# A nanobody against a hydrogenase chaperone

Our target is a HypC/HybG/HupF family hydrogenase formation chaperone.

Target sequence: MCLAIPAKLVEYVDADRNYGKVELGGVRRQVNTSLLVGEDAAEPGDYVLVHVGFALSAISEAEANETLRILEEMGPAYDDELQQIRQSEAMELELVGPDYRKQVTEI

Starting nanobody, with both chains numbered sequentially rather than by an antibody scheme: QVQLVESGGGLVQAGGSLRLSCAASGRTFIIDADAWFRQAPGKEREFVAAVFSDGSTYYADSVKGRFTISRDNAKNTVFLQMNSLKPEDTAVYYCAALVISKYYSPDTTRIYWGQGTQVTVSS

The predicted pose of the binder on its target:
């Protein structure tokens, strides 16, 4: 399932801002934040769109709340997506570790 | 920026069928999910069906086995095939699109709604 979900950026975990923690679906998750640069930059406290383990861009709190409300109305589809996110975090970190950024950004 | 236009609604006898269409136009975006919602007079809007970019589908319990959602990516159109219609299916049906873009600005809406199409099922 490839749904972009609003999440609140809690903190960056490294000085280069390659990784950060977001609050998503009532839990915190580490995501790749290396795309949050330039016009897409975000600070802790901002809402970001998370897709396939990447934070893509900052979004307004109003847009995040409206999007989450609609996702919650979809019921089983949203619940299933949240479960996949909770299960997939460890696998993404395990695949590439520190070198994942080089492989992704060279595409 | 994205406009959604529903069509295919109308009056049908109980047990009949209708096929709703939702055509998207406007600027090119990656559509993450397409969904149908419905609202009967005096009731809250309720979820009907969704299809995601990976092809997975979800249905409200009240329509499972009777309704089928599908998407034609070449036409940028999502369909709702409604079979075995019942009077309680009478509602305005709305399509919605969840849009993702890497270059999305903060003032751009992530969810687009159609204007709705009336479905009336007579007994």

Every structure and every change in binding here comes from computation, not measurement.

## Round 1: p.Ala35Glu/p.Tyr58Phe

In our computational screen, p.Ala35Glu/p.Tyr58Phe is predicted to weaken binding. We have added a charge to the binder's CDR1 and removed a hydroxyl from CDR2. Neither version settles reliably on the target, so we have no contacts to explain the drop. The starting design remains our template, the best so far.

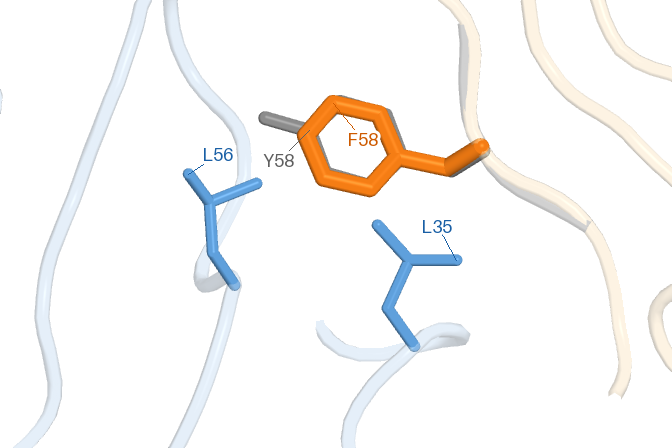
Here is p.Tyr58Phe near target Leu35 and Leu56, with the old binder overlaid on the new pose, the old side chain gray, the new orange and target residues blue. Dashes in these pictures mark polar contacts in a single prediction; the text follows the consensus of the predictions, so the two can differ.

## Round 2: p.Pro106Arg

Given p.Pro106Arg, the model expects improved binding. Now we get a credible complex, with the new CDR3 arginine brushing target Glu39, Ala41 and Ala58. A positive charge may suit this acidic target, or losing proline may free the loop; such light contacts cannot tell us which. This becomes the template.

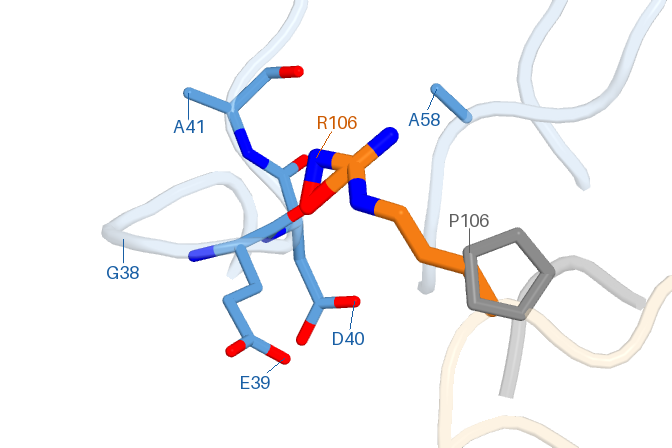
We see p.Pro106Arg near target Glu39, Ala41 and Ala58, with the old binder overlaid on the new pose.

## Round 3: p.Asp32Gln/p.Tyr58Ser/p.Arg110Lys

The edits p.Asp32Gln/p.Tyr58Ser/p.Arg110Lys make the nanobody bind no differently, as modelled. Binder Gln32 keeps the aspartate's hydrogen bond to the target's Ala4 backbone. Binder Ser58 loses the tyrosine's bond to target Asp80, and Lys110 gives up the arginine's hold on target Ala4, Leu49 and Glu63. But the binder shifts, and CDR3 finds hydrogen bonds to target Glu39 and Ser57, which may compensate. We keep the template.

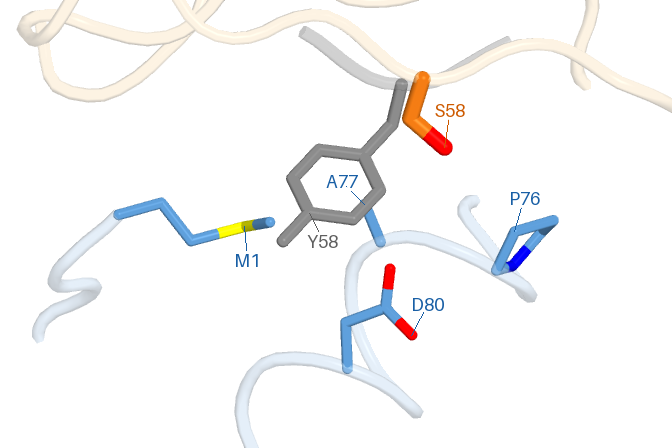
This is p.Tyr58Ser beside target Met1, Pro76, Ala77 and Asp80.

## Round 4: p.Ile30Val/p.Asp32Arg

With p.Ile30Val/p.Asp32Arg, the predicted consequence for complex formation is a large loss. In the template's CDR1, Ile30 only grazes target Gln103, while Asp32 nestles against target Leu3 and Ala4. The variant has no dependable placement. Arginine may fit poorly where aspartate and glutamine are accommodated, though we cannot separate the two edits.

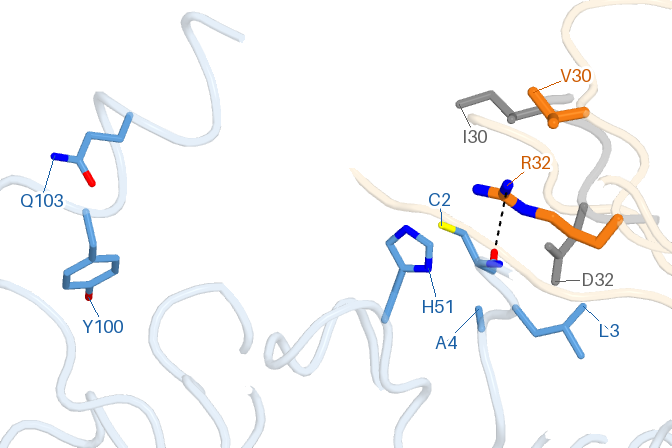
Here p.Ile30Val/p.Asp32Arg appears with target Leu3, Ala4 and Gln103.

## Round 5: p.Ile30Ser/p.Tyr103Asp/p.Arg110Lys

Against the target, the p.Ile30Ser/p.Tyr103Asp/p.Arg110Lys variant is predicted to perform far worse than the template. Binder Tyr103 had rested on target Arg101 and Val104, and now the whole arrangement is uncertain. Lysine at binder position 110 was tolerated in round 3, so we might suspect the two hydrophobic side chains we removed, but nothing isolates either.

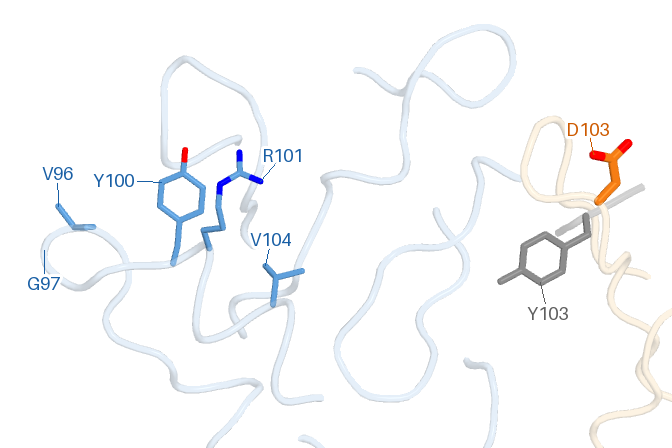
We see p.Tyr103Asp near target Tyr100, Arg101 and Val104.

## Round 6: p.Ala33Val/p.Ile111Val

Our screen predicts that p.Ala33Val/p.Ile111Val strengthens binding. In CDR1, Ala33 had no lasting contact, whereas valine reaches target Leu3 and Met74. In CDR3, Val111 stays on target Ile70 and trades Thr67 for Glu66. The binder repositions, bringing its Leu98 onto target Ile70, though its Asp32 loses the bond to target Ala4. Better hydrophobic packing plausibly explains the gain, and we carry both edits forward.

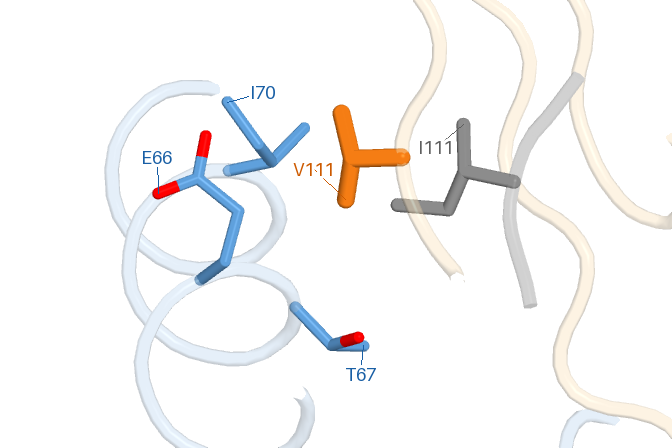
This is p.Ile111Val beside target Glu66, Thr67 and Ile70.

## Round 7: p.Asp32Gln

Given p.Asp32Gln alone, we would expect diminished binding. Locally it looks attractive: binder Asp32 contacts target Leu3, and the longer glutamine adds a hydrogen bond to the Ala4 backbone. But the binder moves. Despite new contacts elsewhere, its Asp54 lets go of target Met1, its Leu98 leaves target Ile70, and its Ile100 leaves target Leu3. The losses seem to outweigh the gains, so the template stays.

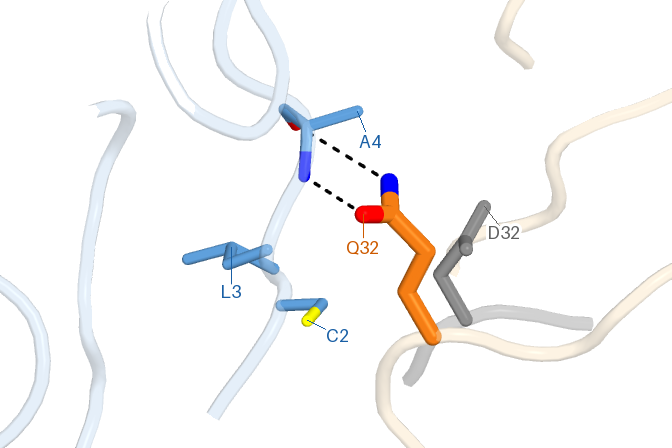
Here is p.Asp32Gln with target Cys2, Leu3 and Ala4.

## Round 8: p.Tyr58Asp/p.Arg110Lys

The pair p.Tyr58Asp/p.Arg110Lys makes the nanobody bind much worse in the prediction. Binder Tyr58 had lain against target Ala77, and Arg110 against target Ile59 and Glu63; the variant cannot be placed with confidence. Aspartate at 58 would approach target Asp80 and Glu81, so repulsion is a reasonable guess, although the lysine may contribute.

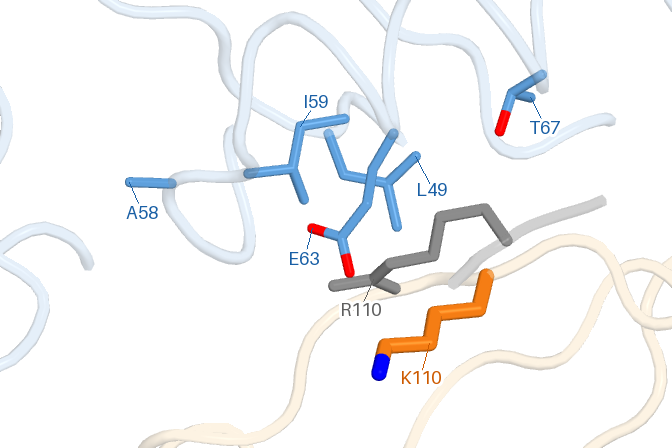
We see p.Arg110Lys among target Leu49, Ile59, Glu63 and Thr67.

## Round 9: p.Ala50Pro

For p.Ala50Pro, the computed consequence is a loss of binding. Either residue at this CDR2 position only skims target Met74, and binder Phe47 and Tyr58 actually gain contacts with target Glu73 and Pro76. So the contacts do not explain the result. Proline may strain the binder's backbone, and we leave it behind.

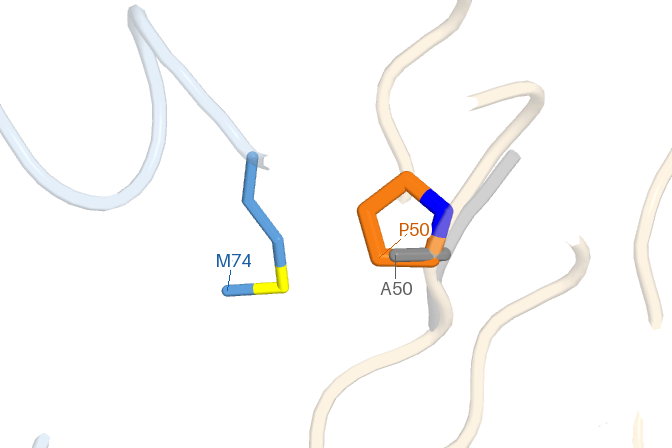
This is p.Ala50Pro near target Met74, with the old binder overlaid on the new pose.

## Round 10: p.Asp32Gln/p.Asp54Ser/p.Asp107Ile

The p.Asp32Gln/p.Asp54Ser/p.Asp107Ile variant is predicted to outperform the template. Binder Gln32 again bonds to the target's Ala4 backbone. Binder Ser54 gives up the bond to target Met1 and sits lightly by Glu81. Binder position 107, previously just brushing target Ser60 and Glu63, now bonds through its backbone to target Ser57. As the complex rearranges, binder Phe52 meets target Glu81 and binder Ser105 bonds to target Glu39.

Notice that Gln32 was unfavorable on its own, so context matters. Shedding negative charge near the target's glutamates may be what helps. All three edits enter the template.

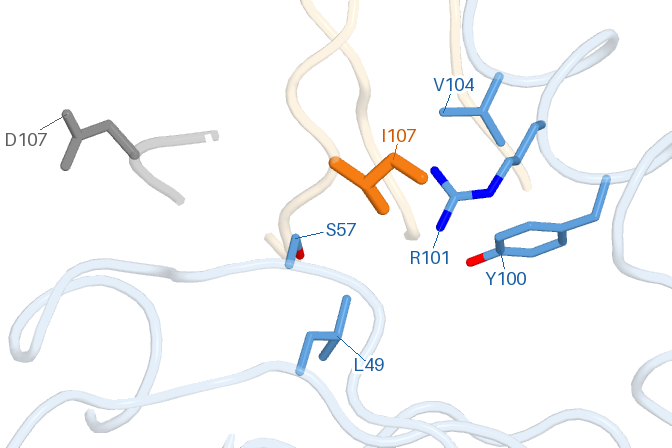
Here is p.Asp107Ile near target Leu49 and Ser57, with the old binder overlaid on the new pose.

## Round 11: p.Phe52Leu/p.Tyr58Phe

In our screen, p.Phe52Leu/p.Tyr58Phe is predicted to weaken binding. The binder's Phe52 ring spans target Leu3, Met74, Ala77 and Glu81, a surface the smaller leucine hardly reaches. Binder Phe58 lacks the hydroxyl that bonded to target Glu81, and over in CDR3, Thr108 releases target Glu63. Any of these losses could matter, and we keep the template.

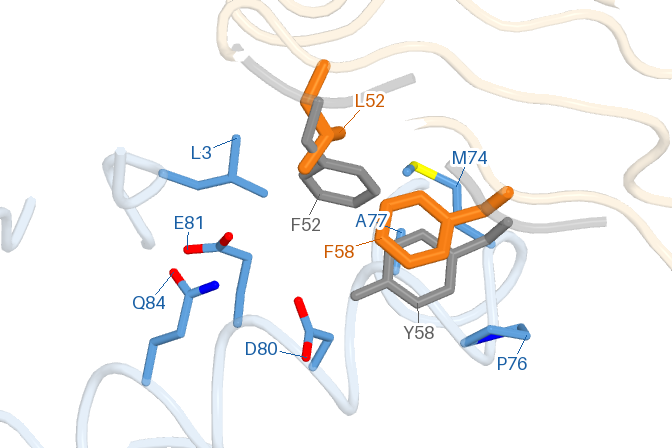
We see p.Phe52Leu/p.Tyr58Phe with target Leu3, Met74, Ala77 and Glu81.

## Round 12: p.Thr108Asp

Given p.Thr108Asp, the model expects greatly diminished binding. Binder Thr108 sits against target Glu63 and hydrogen-bonds to it; aspartate puts a negative charge beside that carboxylate instead. The neighbors suffer too: binder Thr109 loses its bond to target Thr67, and binder Arg110 and Val111 lose their salt bridge and backbone bond to target Glu66. Repulsion at one position apparently loosens this whole stretch of CDR3.

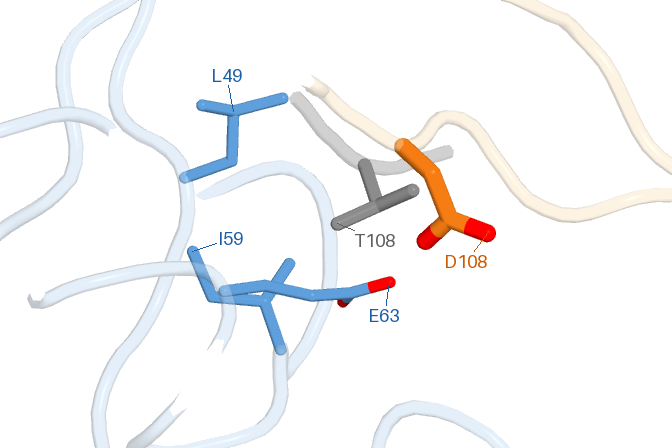
This is p.Thr108Asp beside target Leu49, Ile59 and Glu63.

## Round 13: p.Ala35Val/p.Tyr58Gly/p.Tyr103Asp

Together, p.Ala35Val/p.Tyr58Gly/p.Tyr103Asp make the nanobody bind better, according to the model. Binder Val35 presses against target Met74, which alanine only grazed. Binder Gly58 surrenders the tyrosine's packing and its bond to target Glu81, and binder position 103 has no persistent contact before or after.

The added hydrophobic contact is an appealing explanation, though it is not isolated. We do learn that Tyr58 is dispensable here, and that Asp103, part of round 5's loss, is tolerated in this setting. This is our new template.

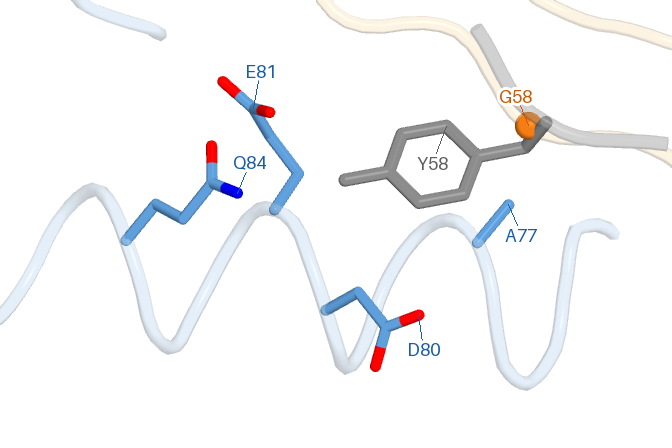
Here is p.Tyr58Gly near target Ala77, Asp80, Glu81 and Gln84.

## Round 14: p.Val33Trp/p.Val35Lys/p.Ser56Tyr

With p.Val33Trp/p.Val35Lys/p.Ser56Tyr, the predicted consequence is a large loss, and no convincing complex emerges. In the template, both valines touch target Met74, and Ser56 hydrogen-bonds to target Glu81 and Gln84. We have put bulk and charge against a hydrophobic spot and a large ring in place of a small polar group, so crowding is a likely cause.

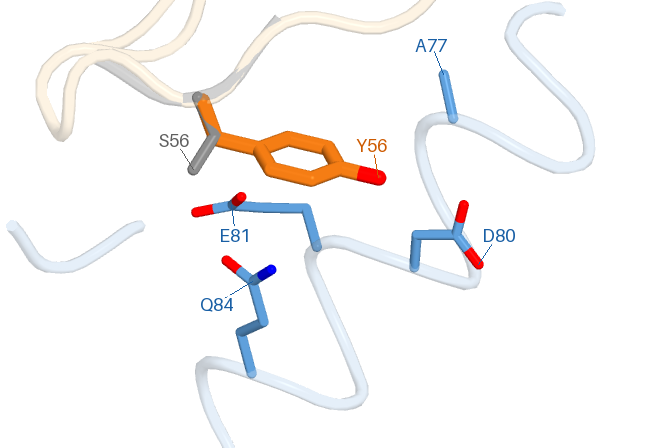
We see p.Ser56Tyr near target Glu81 and Gln84, with the variant overlaid on the earlier pose.

## Round 15: p.Ile100Ser/p.Thr108Ile/p.Thr109Glu

Against the target, p.Ile100Ser/p.Thr108Ile/p.Thr109Glu is predicted to fare far worse than the template. Binder Ser100 loses the isoleucine's contact with target Ala4, and Ile108 has no hydroxyl to offer target Glu63. Binder Glu109 abandons target Thr67 and bonds to the Ala4 backbone, while binder Gln32 loses its own bond there. New polar links to target Glu63 and Glu66 apparently cannot make up the difference.

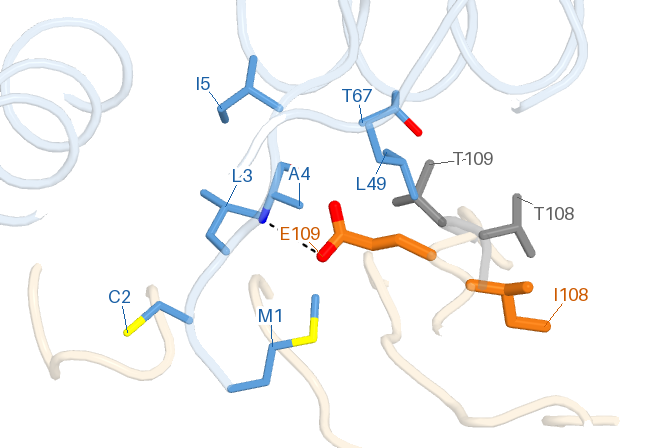
This is p.Thr108Ile/p.Thr109Glu with target Ala4, Leu49 and Thr67.

## Round 16: p.Leu98Phe

Our screen predicts that p.Leu98Phe sharply weakens binding. Binder Leu98 fits against Thr67, Ile70 and Leu71 on a target helix. Phenylalanine keeps these and adds Met74, but binder Val33 loses that methionine, and binder Thr108 and Thr109 lose their hydrogen bonds. The larger ring probably wedges its neighbors away, so one residue gains contact at the expense of the interface.

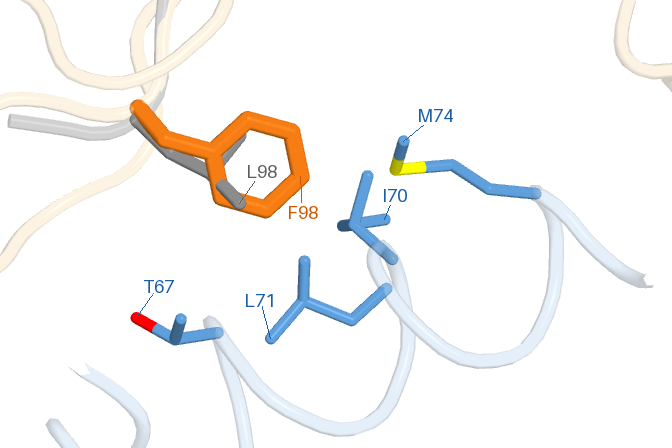
Here is p.Leu98Phe among target Thr67, Ile70, Leu71 and Met74.

## Round 17: p.Leu98Trp/p.Ile100Arg/p.Arg110Ser

Given p.Leu98Trp/p.Ile100Arg/p.Arg110Ser, we would expect much poorer binding. Binder Trp98 reaches target Ile5 but leaves Ile70, Arg100 makes only glancing contact where isoleucine sat on target Ala4, and Ser110 forfeits the salt bridge to target Glu66. This fits a size limit at position 98, though all three edits could contribute.

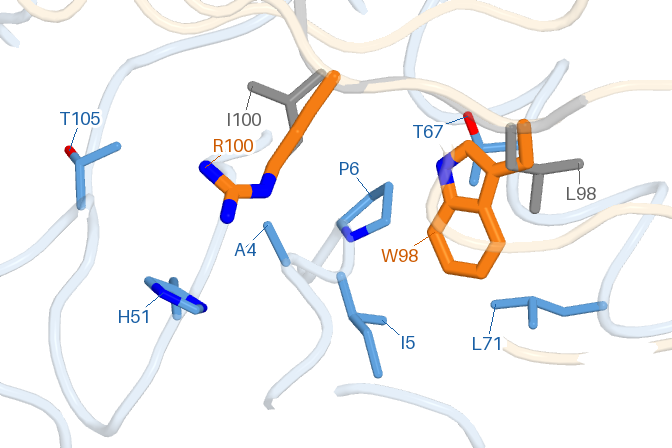
We see p.Leu98Trp/p.Ile100Arg with target Ala4, Ile5, Thr67 and Leu71.

## Round 18: p.Ser54Asp/p.Gly58Asp/p.Leu98Arg

The edits p.Ser54Asp/p.Gly58Asp/p.Leu98Arg make the nanobody bind far worse, as modelled, and its placement becomes unreliable. Binder Ser54 had been hydrogen-bonding to target Glu81, with Gly58 close to target Ala77. Aspartates there would face an acidic surface, while arginine would push a charge into the hydrophobic site of binder Leu98. Either mismatch could be responsible.

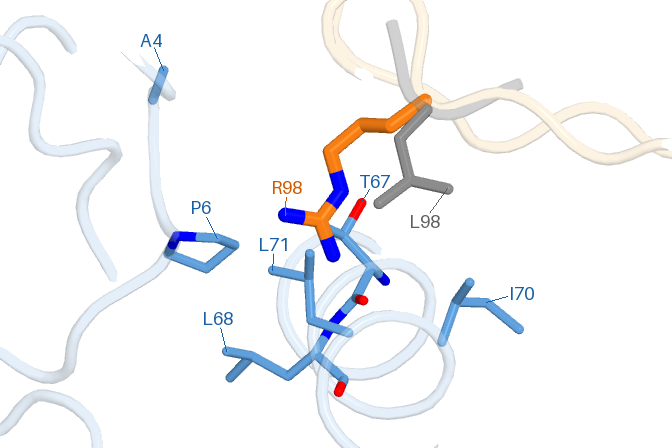
This is p.Leu98Arg near target Thr67, Ile70 and Leu71, with the variant overlaid on the earlier pose.

## Round 19: p.Ser54Val/p.Ile107Thr/p.Thr109Arg

For p.Ser54Val/p.Ile107Thr/p.Thr109Arg, the computed consequence is a large loss. Binder Val54 exchanges the bond to target Glu81 for contact with Met1. Binder Thr107 keeps the backbone bond to target Ser57 but loses target Thr105. Binder Arg109, like glutamate earlier, bonds to the target's Ala4 backbone instead of Thr67, and binder Thr108 releases target Glu63. Long side chains at 109 may disturb the loop's seating.

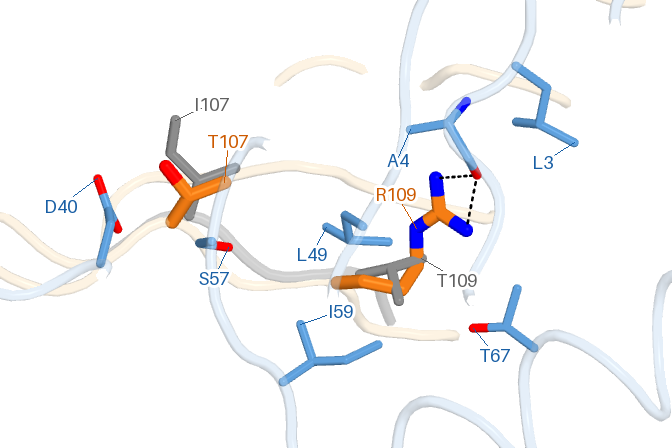
Here is p.Ile107Thr/p.Thr109Arg with target Ala4, Leu49, Ser57 and Thr67.

## What this target wants

Our best design is the template from round 13, which also carries the edits of rounds 2, 6 and 10. It has a confidently modelled interface and is predicted to bind far better than the start.

Final sequence: QVQLVESGGGLVQAGGSLRLSCAASGRTFIIQVDVWFRQAPGKEREFVAAVFSSGSTGYADSVKGRFTISRDNAKNTVFLQMNSLKPEDTAVYYCAALVISKDYSRITTRVYWGQGTQVTVSS

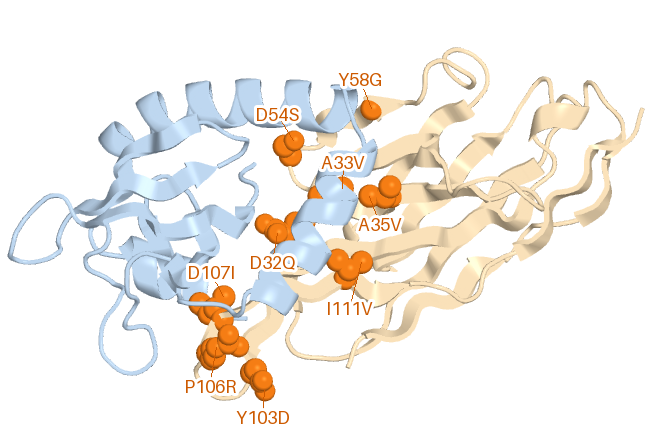
The whole final complex shows the target in pale blue, the binder in pale orange and side chains changed from the start as orange spheres.

The predictions favor a closely fitted hydrophobic center. Binder Val33, Val35 and Phe52, with framework Phe47, gather around target Met74. Binder Leu98 and Val111, with framework Phe37 and Trp113, cover target Ile70. Leucine looks the right size at 98, where even phenylalanine is predicted to be costly.

Around that center, they favor hydrogen-bond donors and positive charges facing the target's glutamates. Binder Ser54 and Ser56 meet target Glu81, and Ser105 meets target Glu39. Binder Arg106 and Thr108 engage target Glu63, while Arg110 pairs with target Glu66 and framework Arg45 with target Glu73. Binder Thr109 bonds to target Thr67, Gln32 to the target's Ala4 backbone, and the backbone of Ile107 to target Ser57.

They disfavor negative charge on the binder next to those glutamates, most clearly at 108 and, with less certainty, at 54 and 58. They also argue against proline at 50, bulk or charge in the hydrophobic center and, more tentatively, long side chains at 109. Above all, they favor edits that leave the neighboring contacts intact.